A surface that mixes positively charged arginines and lysines with exposed backbone and small hydrophobic patches poses a chemical problem: a binder must make up for the water it displaces from polar groups while fitting the nonpolar ones. Here that surface belongs to a bacterial DUF4357 domain-containing protein, and the binder is an antibody Fv. All structures and binding outcomes are computed, not measured.

Target: MRNGQGIYANYKGRTYQAAVYSTGIIRLRGKKYLTPTAAAMSIVDSRTRNGWTFWMYKDGKGNLVPLKKLRK

Starting antibody: VH: EVQLQQPGPVLVKPGASVRMSCKASGYTFTRYNMNWVKQSHGKSLEWIGIIEPRFGYTKYNQKFKGKATLTVDTSSSTAYMELNSLTSEDSAVYYCTREDYSEDSYGSLGYWGQGTSVTVSS VL: DVVLTQTPLSLPVNIGDQASISCKSTKSLLREDGKIFLDWYLQKPGQSPQLLIYLVSKRASGVPDRFSGSGSGTDFTLKISRVEAEDLGVYYCFQDDDPQTFGSGTKLEIK

This is the structural model for those sequences.
């Protein structure tokens, strides 16, 4: 992914946008999160949420796909 | 008031390990990442790594992987760094520094401990 | 690694002078989201570093307006319009990419 590339999530009728940096750090609403799961848990009111399925990116065709596609 | 308290100077022997503390007060410890920075005598500053206290996630400068280990104890609001297999090149001042998220800063290093001087001597 | 090279290494000044410090990056710090995470820190003698400027040009809380930052992509400048004795020390630029790196440092000192 490109440094500062946008990632997106829909939750309870809202779309959230974050940026992913080459460090793997995610910036969401100004704050740094070291993992996608940590960023997701700042939004959701539950104690668990898999950030790799919660966050989506635009692939080379412009489709929104879950971050987990980047792991394999 | 945000405070990061670090211990005073330590003298250690080559090959040993040292663990230094950074006791935080004046804020909610689990809400802010903690960074560590090395300042070698007469040299520039080097970023060592960052720890997220809520879950203990870490990221390290590759130069310090295997050398430094970052941990936290959330019950005492204390961050720790351990340096192993010490050599004279590890002699430095080590700072803990907390990110600042005032509306304009976006996680810059706004709060610093006073530093722990580590001297490795044979 | 991104290398930040500062010039000059040492900057002797008289009180009341203007001072200008350069920081050059080996690669562009401009991110796809349009942000440039370039900070300036001052380390006064015997003290820990303190944040002066973030996001290239924004002053940290309590920093006097005689400090200003500017720059683009790879070239950044910190200016002090009228140096005071409390401004003496070592200035570092800092970038927040992988890994985060500090500049080589510039010592501001009295002639």
């Amino acid at each position: 992914m490109r440094n500062g590339q946008g990632i997106y999530a829909n939750y309870k009728g809202r779309t959230y946008q974050a940026a992913v940096y080459s460090t793997g750090i995610i910036r969401l609403r100004g704050k740094k999160y070291l993992t996608p799961t940590a960023a997701a848990m700042s939004i959701v009111d539950s104690r668990t949420r898999n950030g790799w399925t919660f966050w989506m990116y635009k692939d080379g065709k412009g489709n929104l796909v879950p971050l987990k596609k980047l792991r394999k | 008031e945000v405070q990061l308290q670090q211990p005073g100077p330590v003298l250690v022997k080559p090959g040993a390990s040292v663990r230094m503390s950074c006791k935080a007060s004046g804020y909610t410890f689990t809400r802010y990442n903690m960074n560590w920075v090395k300042q070698s005598h007469g040299k520039s500053l080097e970023w060592i790594g960052i720890i997220e206290p809520r879950f203990g996630y870490t990221k390290y400068n590759q130069k310090f992987k295997g050398k430094a280990t970052l941990t936290v104890d959330t019950s005492s609001s204390t961050a720790y760094m351990e340096l192993n297999s010490l050599t004279s090149e590890d002699s430095a001042v080590y700072y803990c520094t907390r990110e600042d998220y005032s509306e304009d800063s976006y996680g810059s290093l706004g709060y610093w401990g006073q530093g722990t001087s580590v001297t490795v001597s044979s | 690694d991104v290398v930040l090279t500062q010039t000059p290494l040492s900057l002797p000044v008289n009180i009341g002078d203007q001072a200008s410090i350069s920081c050059k990056s080996t690669k562009s710090l401009l991110r796809e989201d349009g942000k440039i995470f370039l900070d300036w820190y001052l380390q006064k003698p015997g003290q820990s570093p303190q944040l002066l400027i973030y996001l290239v040009s924004k002053r940290a809380s309590g920093v006097p307006d005689r400090f200003s930052g500017s720059g683009s992509g790879t070239d950044f400048t910190l200016k002090i319009s009228r140096v005071e004795a409390e401004d003496l020390g070592v200035y570092y630029c800092f970038q927040d990419d992988d890994p985060q790196t500090f500049g080589s440092g510039t010592k501001l000192e009295i002639k």

Antibody residues carry H: for the heavy chain or L: for the light chain, and are numbered sequentially along each. Target residues have no prefix. Each mutant is made from, and compared with, the template, meaning the best design so far.

## Mutant 1

How do L:E32D and L:K35Y, both in CDR-L1, affect recognition of the target?

Result: Predicted recognition improves, and both substitutions enter the template. The shorter aspartate keeps the salt bridge to R2, the backbone hydrogen bond with N3 and the packing against G4. L:K35 only grazes Y21, and its replacement makes no lasting contact. These contacts do not explain the gain.

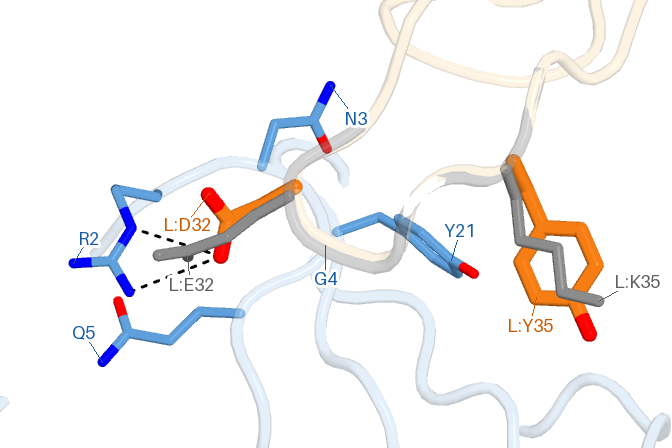
L:E32D and L:K35Y near R2, N3, G4 and Y21, with old side chains gray, new ones orange and target residues blue. In every panel, a dashed line is a polar contact in that particular model; the discussion ignores those that don't recur across predictions.

## Mutant 2

What happens to binding when the antibody carries H:E52T and H:Y101E?

Result: Predicted binding deteriorates sharply. In the template, H:E52 in CDR-H2 hydrogen-bonds to the L34 backbone, while H:Y101 in CDR-H3 lies against G30 and K31 and hydrogen-bonds to the K32 backbone. The mutant cannot be placed reliably, so its contacts are unknown.

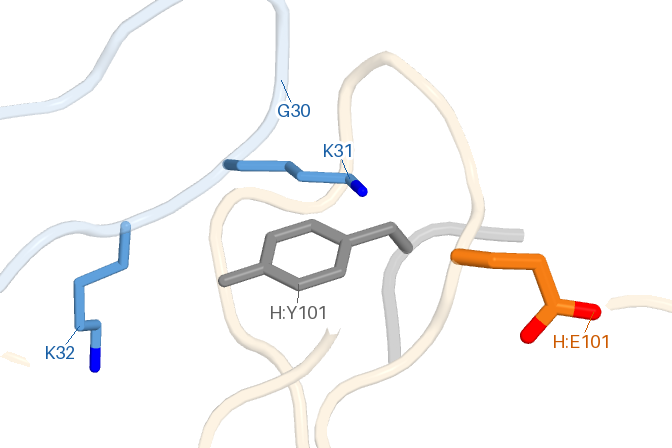
H:Y101E beside G30, K31 and K32.

## Mutant 3

Is the combination of H:Y101D, L:F37G and L:D98A an upgrade over the template?

Result: No, it is a large predicted downgrade, with no dependable pose. Two rings disappear, H:Y101 from G30 and K31 and L:F37 from Y21 and R27. They plausibly matter more than L:D98, which only brushes S22 and T23.

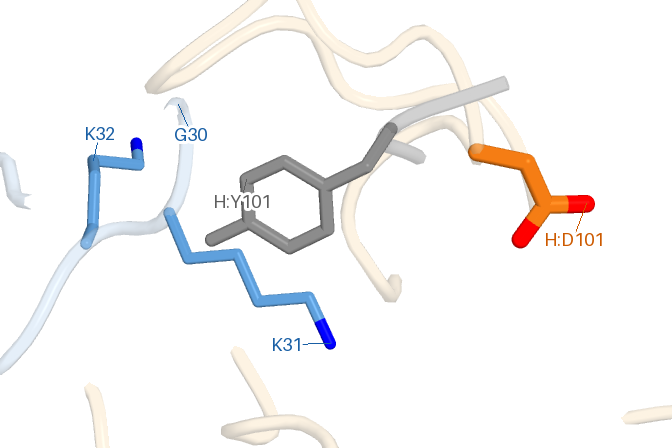
H:Y101D laid onto the template's pose near G30, K31 and K32.

## Mutant 4

Do H:E52V, H:Y106W and L:D32N together favour binding or disfavour it?

Result: They strongly disfavour it in the prediction, and the pose is uncertain. Valine's side chain cannot hydrogen-bond to L34, asparagine lacks the charge that pairs with R2, and tryptophan adds bulk where H:Y106 meets R27 and G30. Any of these could contribute.

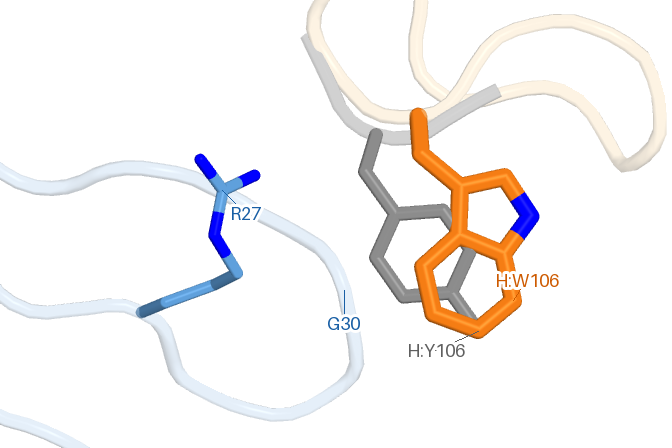
H:Y106W superimposed on the template's pose beside R27 and G30.

## Mutant 5

True or false: relative to the template, H:Y101R would favour binding.

Result: False; it is predicted to disfavour binding. Arginine keeps neither the tyrosine's packing against G30 and K31 nor its hydrogen bond to K32. A flexible cation probably suits this lysine-rich stretch less well than a flat, neutral ring.

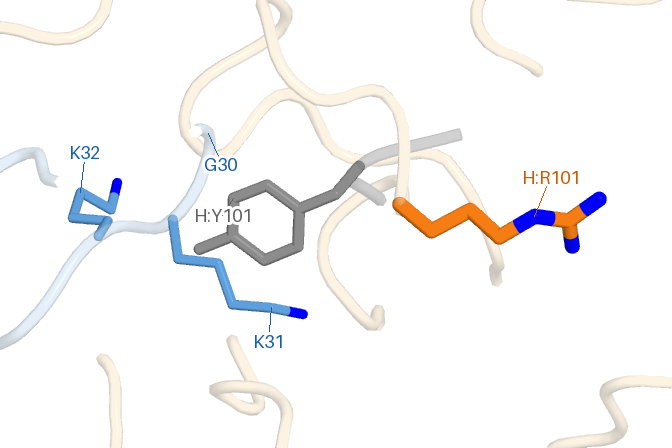
H:Y101R alongside G30, K31 and K32.

## Mutant 6

Would a mutant with H:I51L, L:F37R and L:D97M be preferred over the template?

Result: No, the template is expected to bind far better. H:I51 and L:D97 make only marginal contact, whereas L:F37 rests on Y21 and R27. An arginine there might repel R27, although no trustworthy pose is available to check.

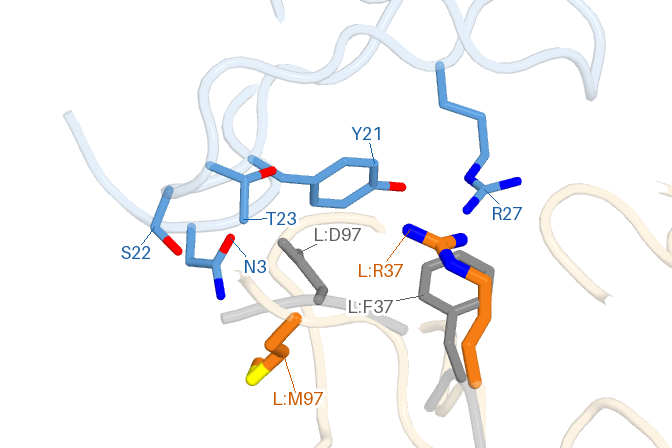
L:F37R and L:D97M laid onto the template's pose near N3, Y21, S22 and R27.

## Mutant 7

What is the effect of L:D96F, in CDR-L3, on recognition?

Result: Modelled recognition suffers. The aspartate forms a salt bridge with R27, whereas phenylalanine merely skims K32. H:Y101 also loses its hydrogen bond to K32. The likely cost is leaving a positive patch without its counter-charge.

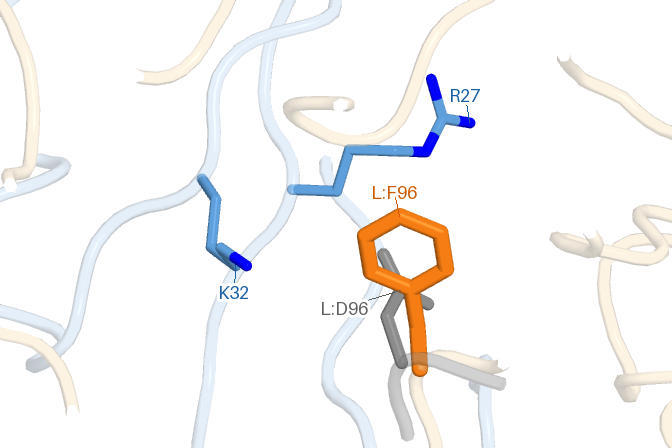
L:D96F with R27 and K32.

## Mutant 8

What becomes of binding with H:E52R, H:E99N and L:F37L?

Result: Computed binding falls steeply, and no convincing pose emerges. The substitutions reverse the charge beside L34, remove an acid lightly touching K32, and replace the ring against Y21 and R27. A more positive antibody may suit this basic surface poorly.

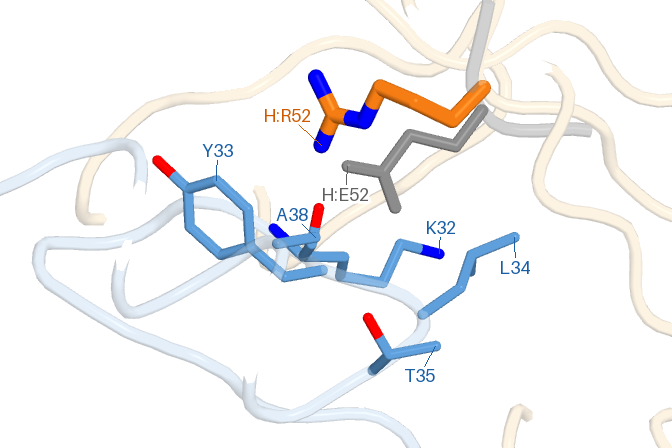
H:E52R placed on the template's pose near K32, Y33, L34 and T35.

## Mutant 9

Is L:D96Y an upgrade for binding?

Result: No, it is a severe predicted downgrade. The salt bridge to R27 vanishes, tyrosine makes only glancing contact with T23 and K32, and the pose shifts. Both aromatic replacements fare worse, suggesting that this position needs negative charge, small size or both.

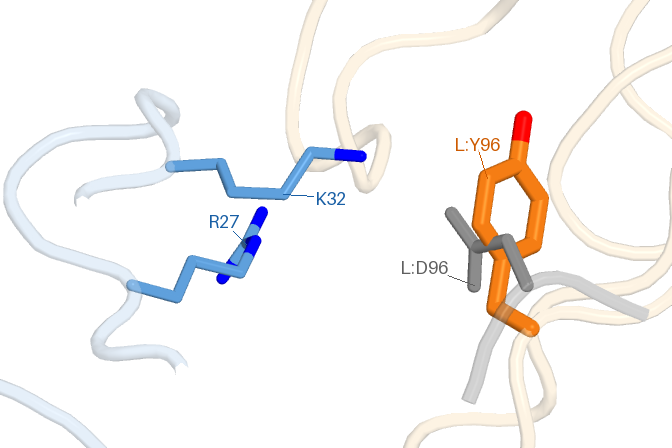
L:D96Y next to R27 and K32.

## Mutant 10

Does H:Y106F, in CDR-H3, favour binding or disfavour it?

Result: Neither, it seems from the prediction, so the template keeps tyrosine. H:Y106 contacts R27 and G30, with a backbone hydrogen bond to R27. Phenylalanine lacks that bond but lies against Y21, R27, K31 and K32. The hydroxyl appears dispensable, perhaps because the ring can repack.

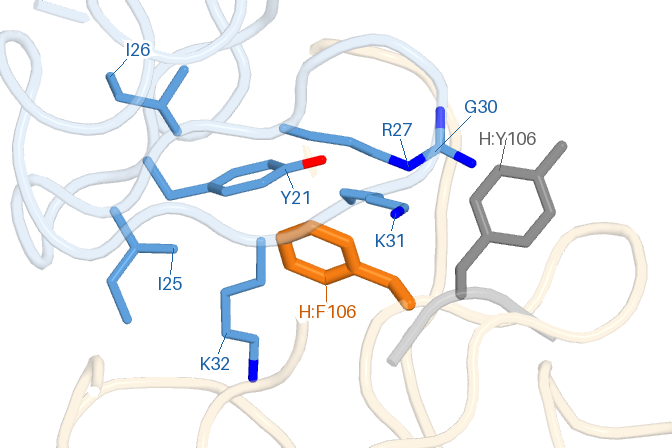
H:Y106F among Y21, R27, G30, K31 and K32.

## Mutant 11

True or false: H:E52D would favour binding relative to the template.

Result: True, predicted binding improves, and H:D52 joins the template. Aspartate still sits against L34 but drops glutamate's hydrogen bond to its backbone. The contacts do not account for the improvement; a shorter acid may fit more easily or lose less freedom on binding.

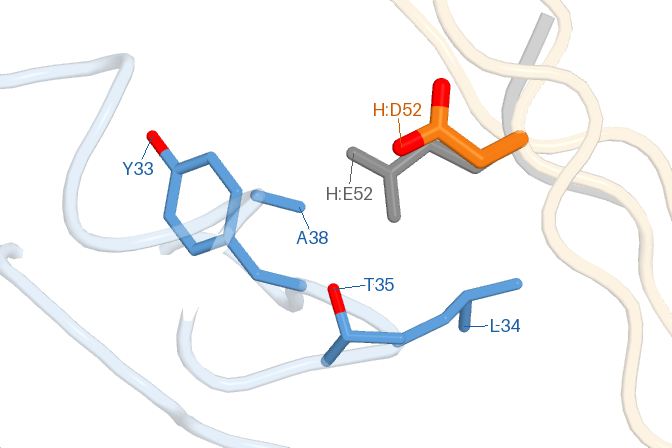
H:E52D near Y33, L34, T35 and A38.

## Mutant 12

Would a mutant carrying L:R31G, L:D97N and L:P99H be preferred for engaging the target?

Result: Yes, it is predicted to bind better and becomes the template. Glycine gives up most of L:R31's contact with N3 and Y21. L:N97 makes a backbone hydrogen bond to N3 in place of aspartate's bonds to N3 and S22. Histidine reaches T23, whereas proline has no stable contact. That new packing or the removal of an arginine may help, but no single substitution can be credited.

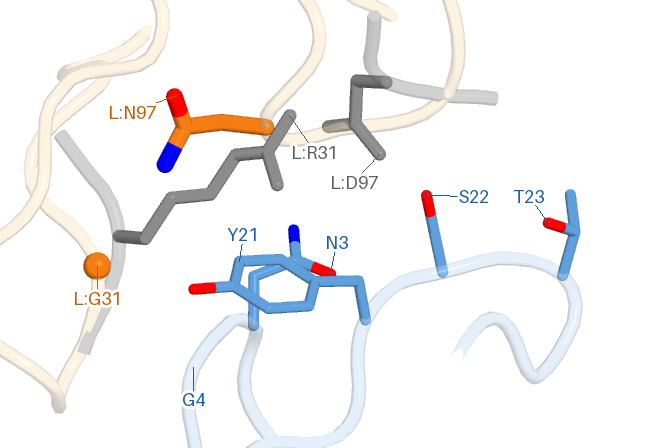
L:R31G and L:D97N around N3, Y21, S22 and T23.

## Mutant 13

How does recognition respond to H:I51F, H:K59V and L:F37E?

Result: Predicted recognition suffers badly, leaving the pose unresolved. In the template, H:I51 scarcely meets L34, while H:K59 leans on it and hydrogen-bonds to the T23 backbone, which valine's side chain cannot do. Glutamate might attract R27 but is probably a poor substitute for L:F37's ring against Y21.

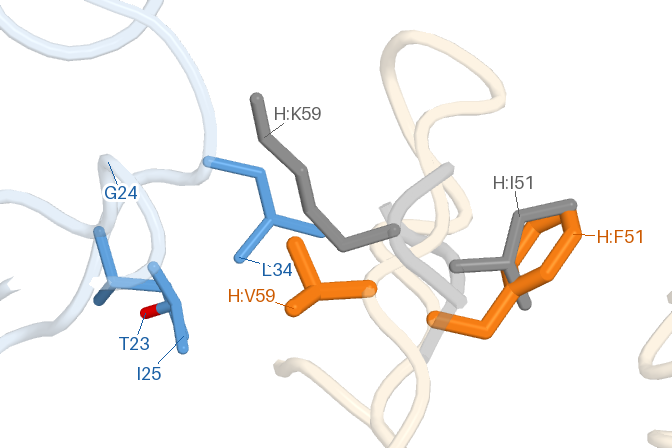
H:K59V and H:I51F near T23, G24, I25 and L34.

## Mutant 14

What happens to binding with H:D52Y, H:Y101D and L:N97D?

Result: It is expected to deteriorate greatly, and the antibody has no reliable placement. The mutant adds bulk beside L34, removes the ring covering G30 and K31, and restores an acid near N3. Earlier templates tolerate L:D97, so the heavy-chain substitutions are the likelier causes.

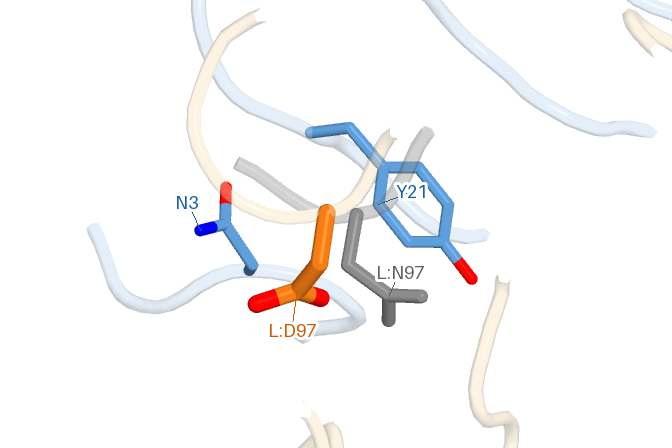
L:N97D overlaid on the template's pose beside N3 and Y21.

## Mutant 15

Is H:I50L with L:F37M an upgrade over the template?

Result: No, it is a major computed downgrade, without a credible pose. H:I50 packs against L34, and L:F37 against Y21 and R27. Both replacements remain hydrophobic, so shape or aromaticity probably matters in at least one of these positions.

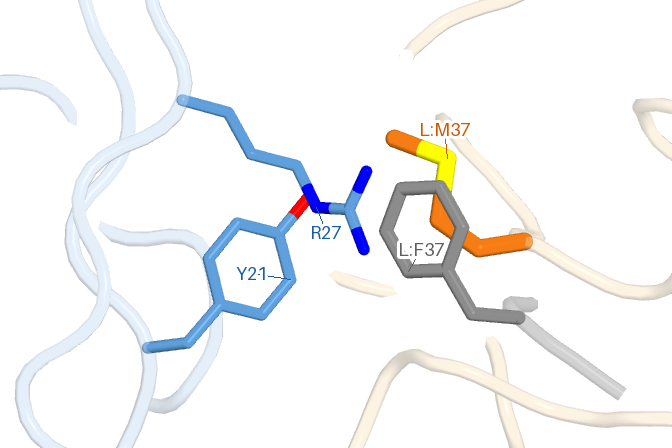
L:F37M beside Y21 and R27.

## Mutant 16

Do L:F37R and L:D96P favour binding or disfavour it?

Result: They heavily disfavour modelled binding. Arginine loses phenylalanine's contact with Y21 and brings positive charge against R27. At position L:96, backbone hydrogen bonds replace the salt bridges to R27 and K32. A new bridge from H:E99 to K32 apparently cannot compensate.

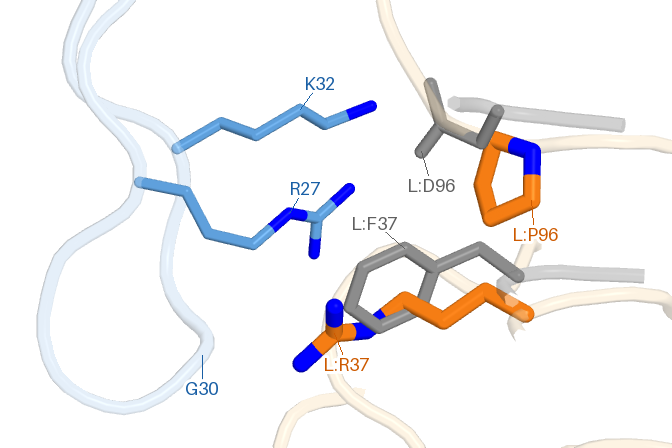
L:F37R and L:D96P near R27, G30 and K32, with the template laid onto the mutant's pose.

## Mutant 17

True or false: H:D52M with H:Y57S, both in CDR-H2, would favour binding.

Result: False; predicted binding is much weaker. Methionine keeps the L34 contact and adds Y33, but serine hardly reaches L34 and T35, where tyrosine covers both as well as A38. Losing that broad contact is a plausible cause, although losing the acid may also count.

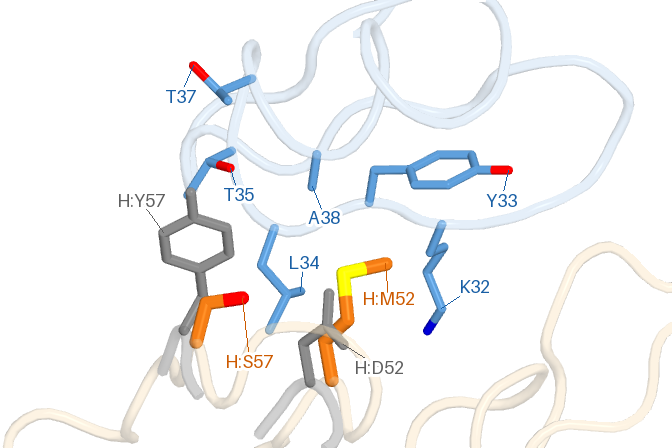
H:D52M and H:Y57S by Y33, L34, T35 and A38.

## Mutant 18

Would H:D52M with H:Y101D be preferred over the template?

Result: No, the template is predicted to bind far better, and the mutant's pose is undetermined. It lacks both the short acid beside L34 and the tyrosine that engages G30, K31 and K32. As with the other acidic H:Y101 mutants, negative charge near these lysines seems unable to rescue the combination.

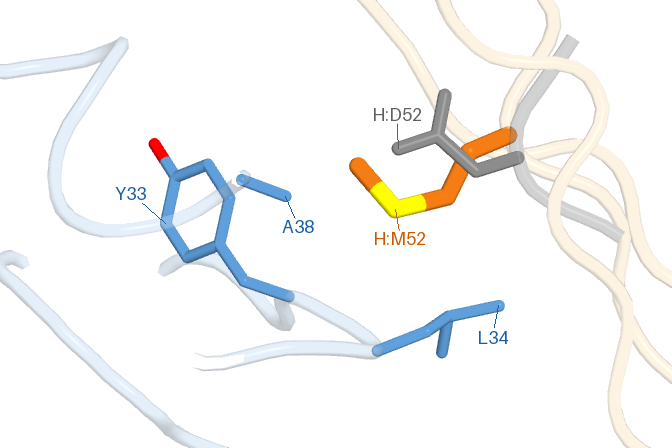
H:D52M near Y33, L34 and A38.

## The resulting design

Mutant 12 is the best overall, carrying H:E52D, L:R31G, L:E32D, L:K35Y, L:D97N and L:P99H. It is predicted to bind far better than the starting antibody, with moderate confidence in the modelled interface.

Final antibody: VH: EVQLQQPGPVLVKPGASVRMSCKASGYTFTRYNMNWVKQSHGKSLEWIGIIDPRFGYTKYNQKFKGKATLTVDTSSSTAYMELNSLTSEDSAVYYCTREDYSEDSYGSLGYWGQGTSVTVSS VL: DVVLTQTPLSLPVNIGDQASISCKSTKSLLGDDGYIFLDWYLQKPGQSPQLLIYLVSKRASGVPDRFSGSGSGTDFTLKISRVEAEDLGVYYCFQDNDHQTFGSGTKLEIK

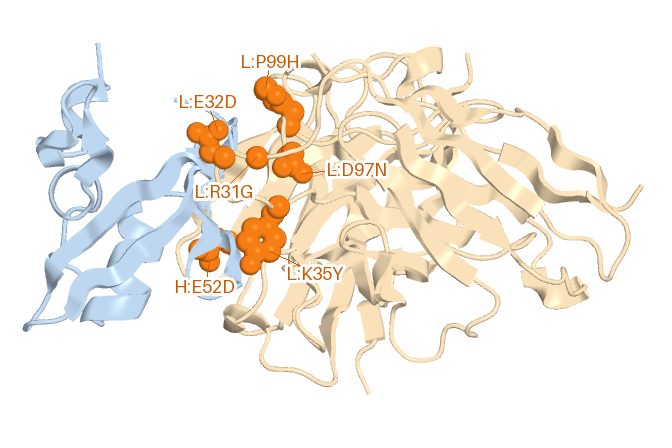
The final complex, with the target pale blue, the antibody pale orange and side chains that differ from the start as orange spheres.

## What this target wants

The predictions favour short acids facing the target's positive charges: L:D96 against R27 and K32, and L:D32 against R2. Backbone hydrogen bonds from L:D32 and L:D33 hold N3 and G4. Beside L34, aspartate is preferred to glutamate at H:52.

They also favour aromatic rings around these acids: H:Y101 along G30 to K32, L:F37 on Y21 and R27, and H:Y57 and H:F55 over the patch formed by L34, A38 and M41, with H:I50 adding aliphatic contact. H:106 accepts tyrosine or phenylalanine.

The clearest things to avoid are an aromatic at L:96 and arginine at H:101. Replacing L:F37 or H:Y57, removing the acid at H:52, or putting one at H:101 also looks unfavourable, although that evidence comes only from combined substitutions.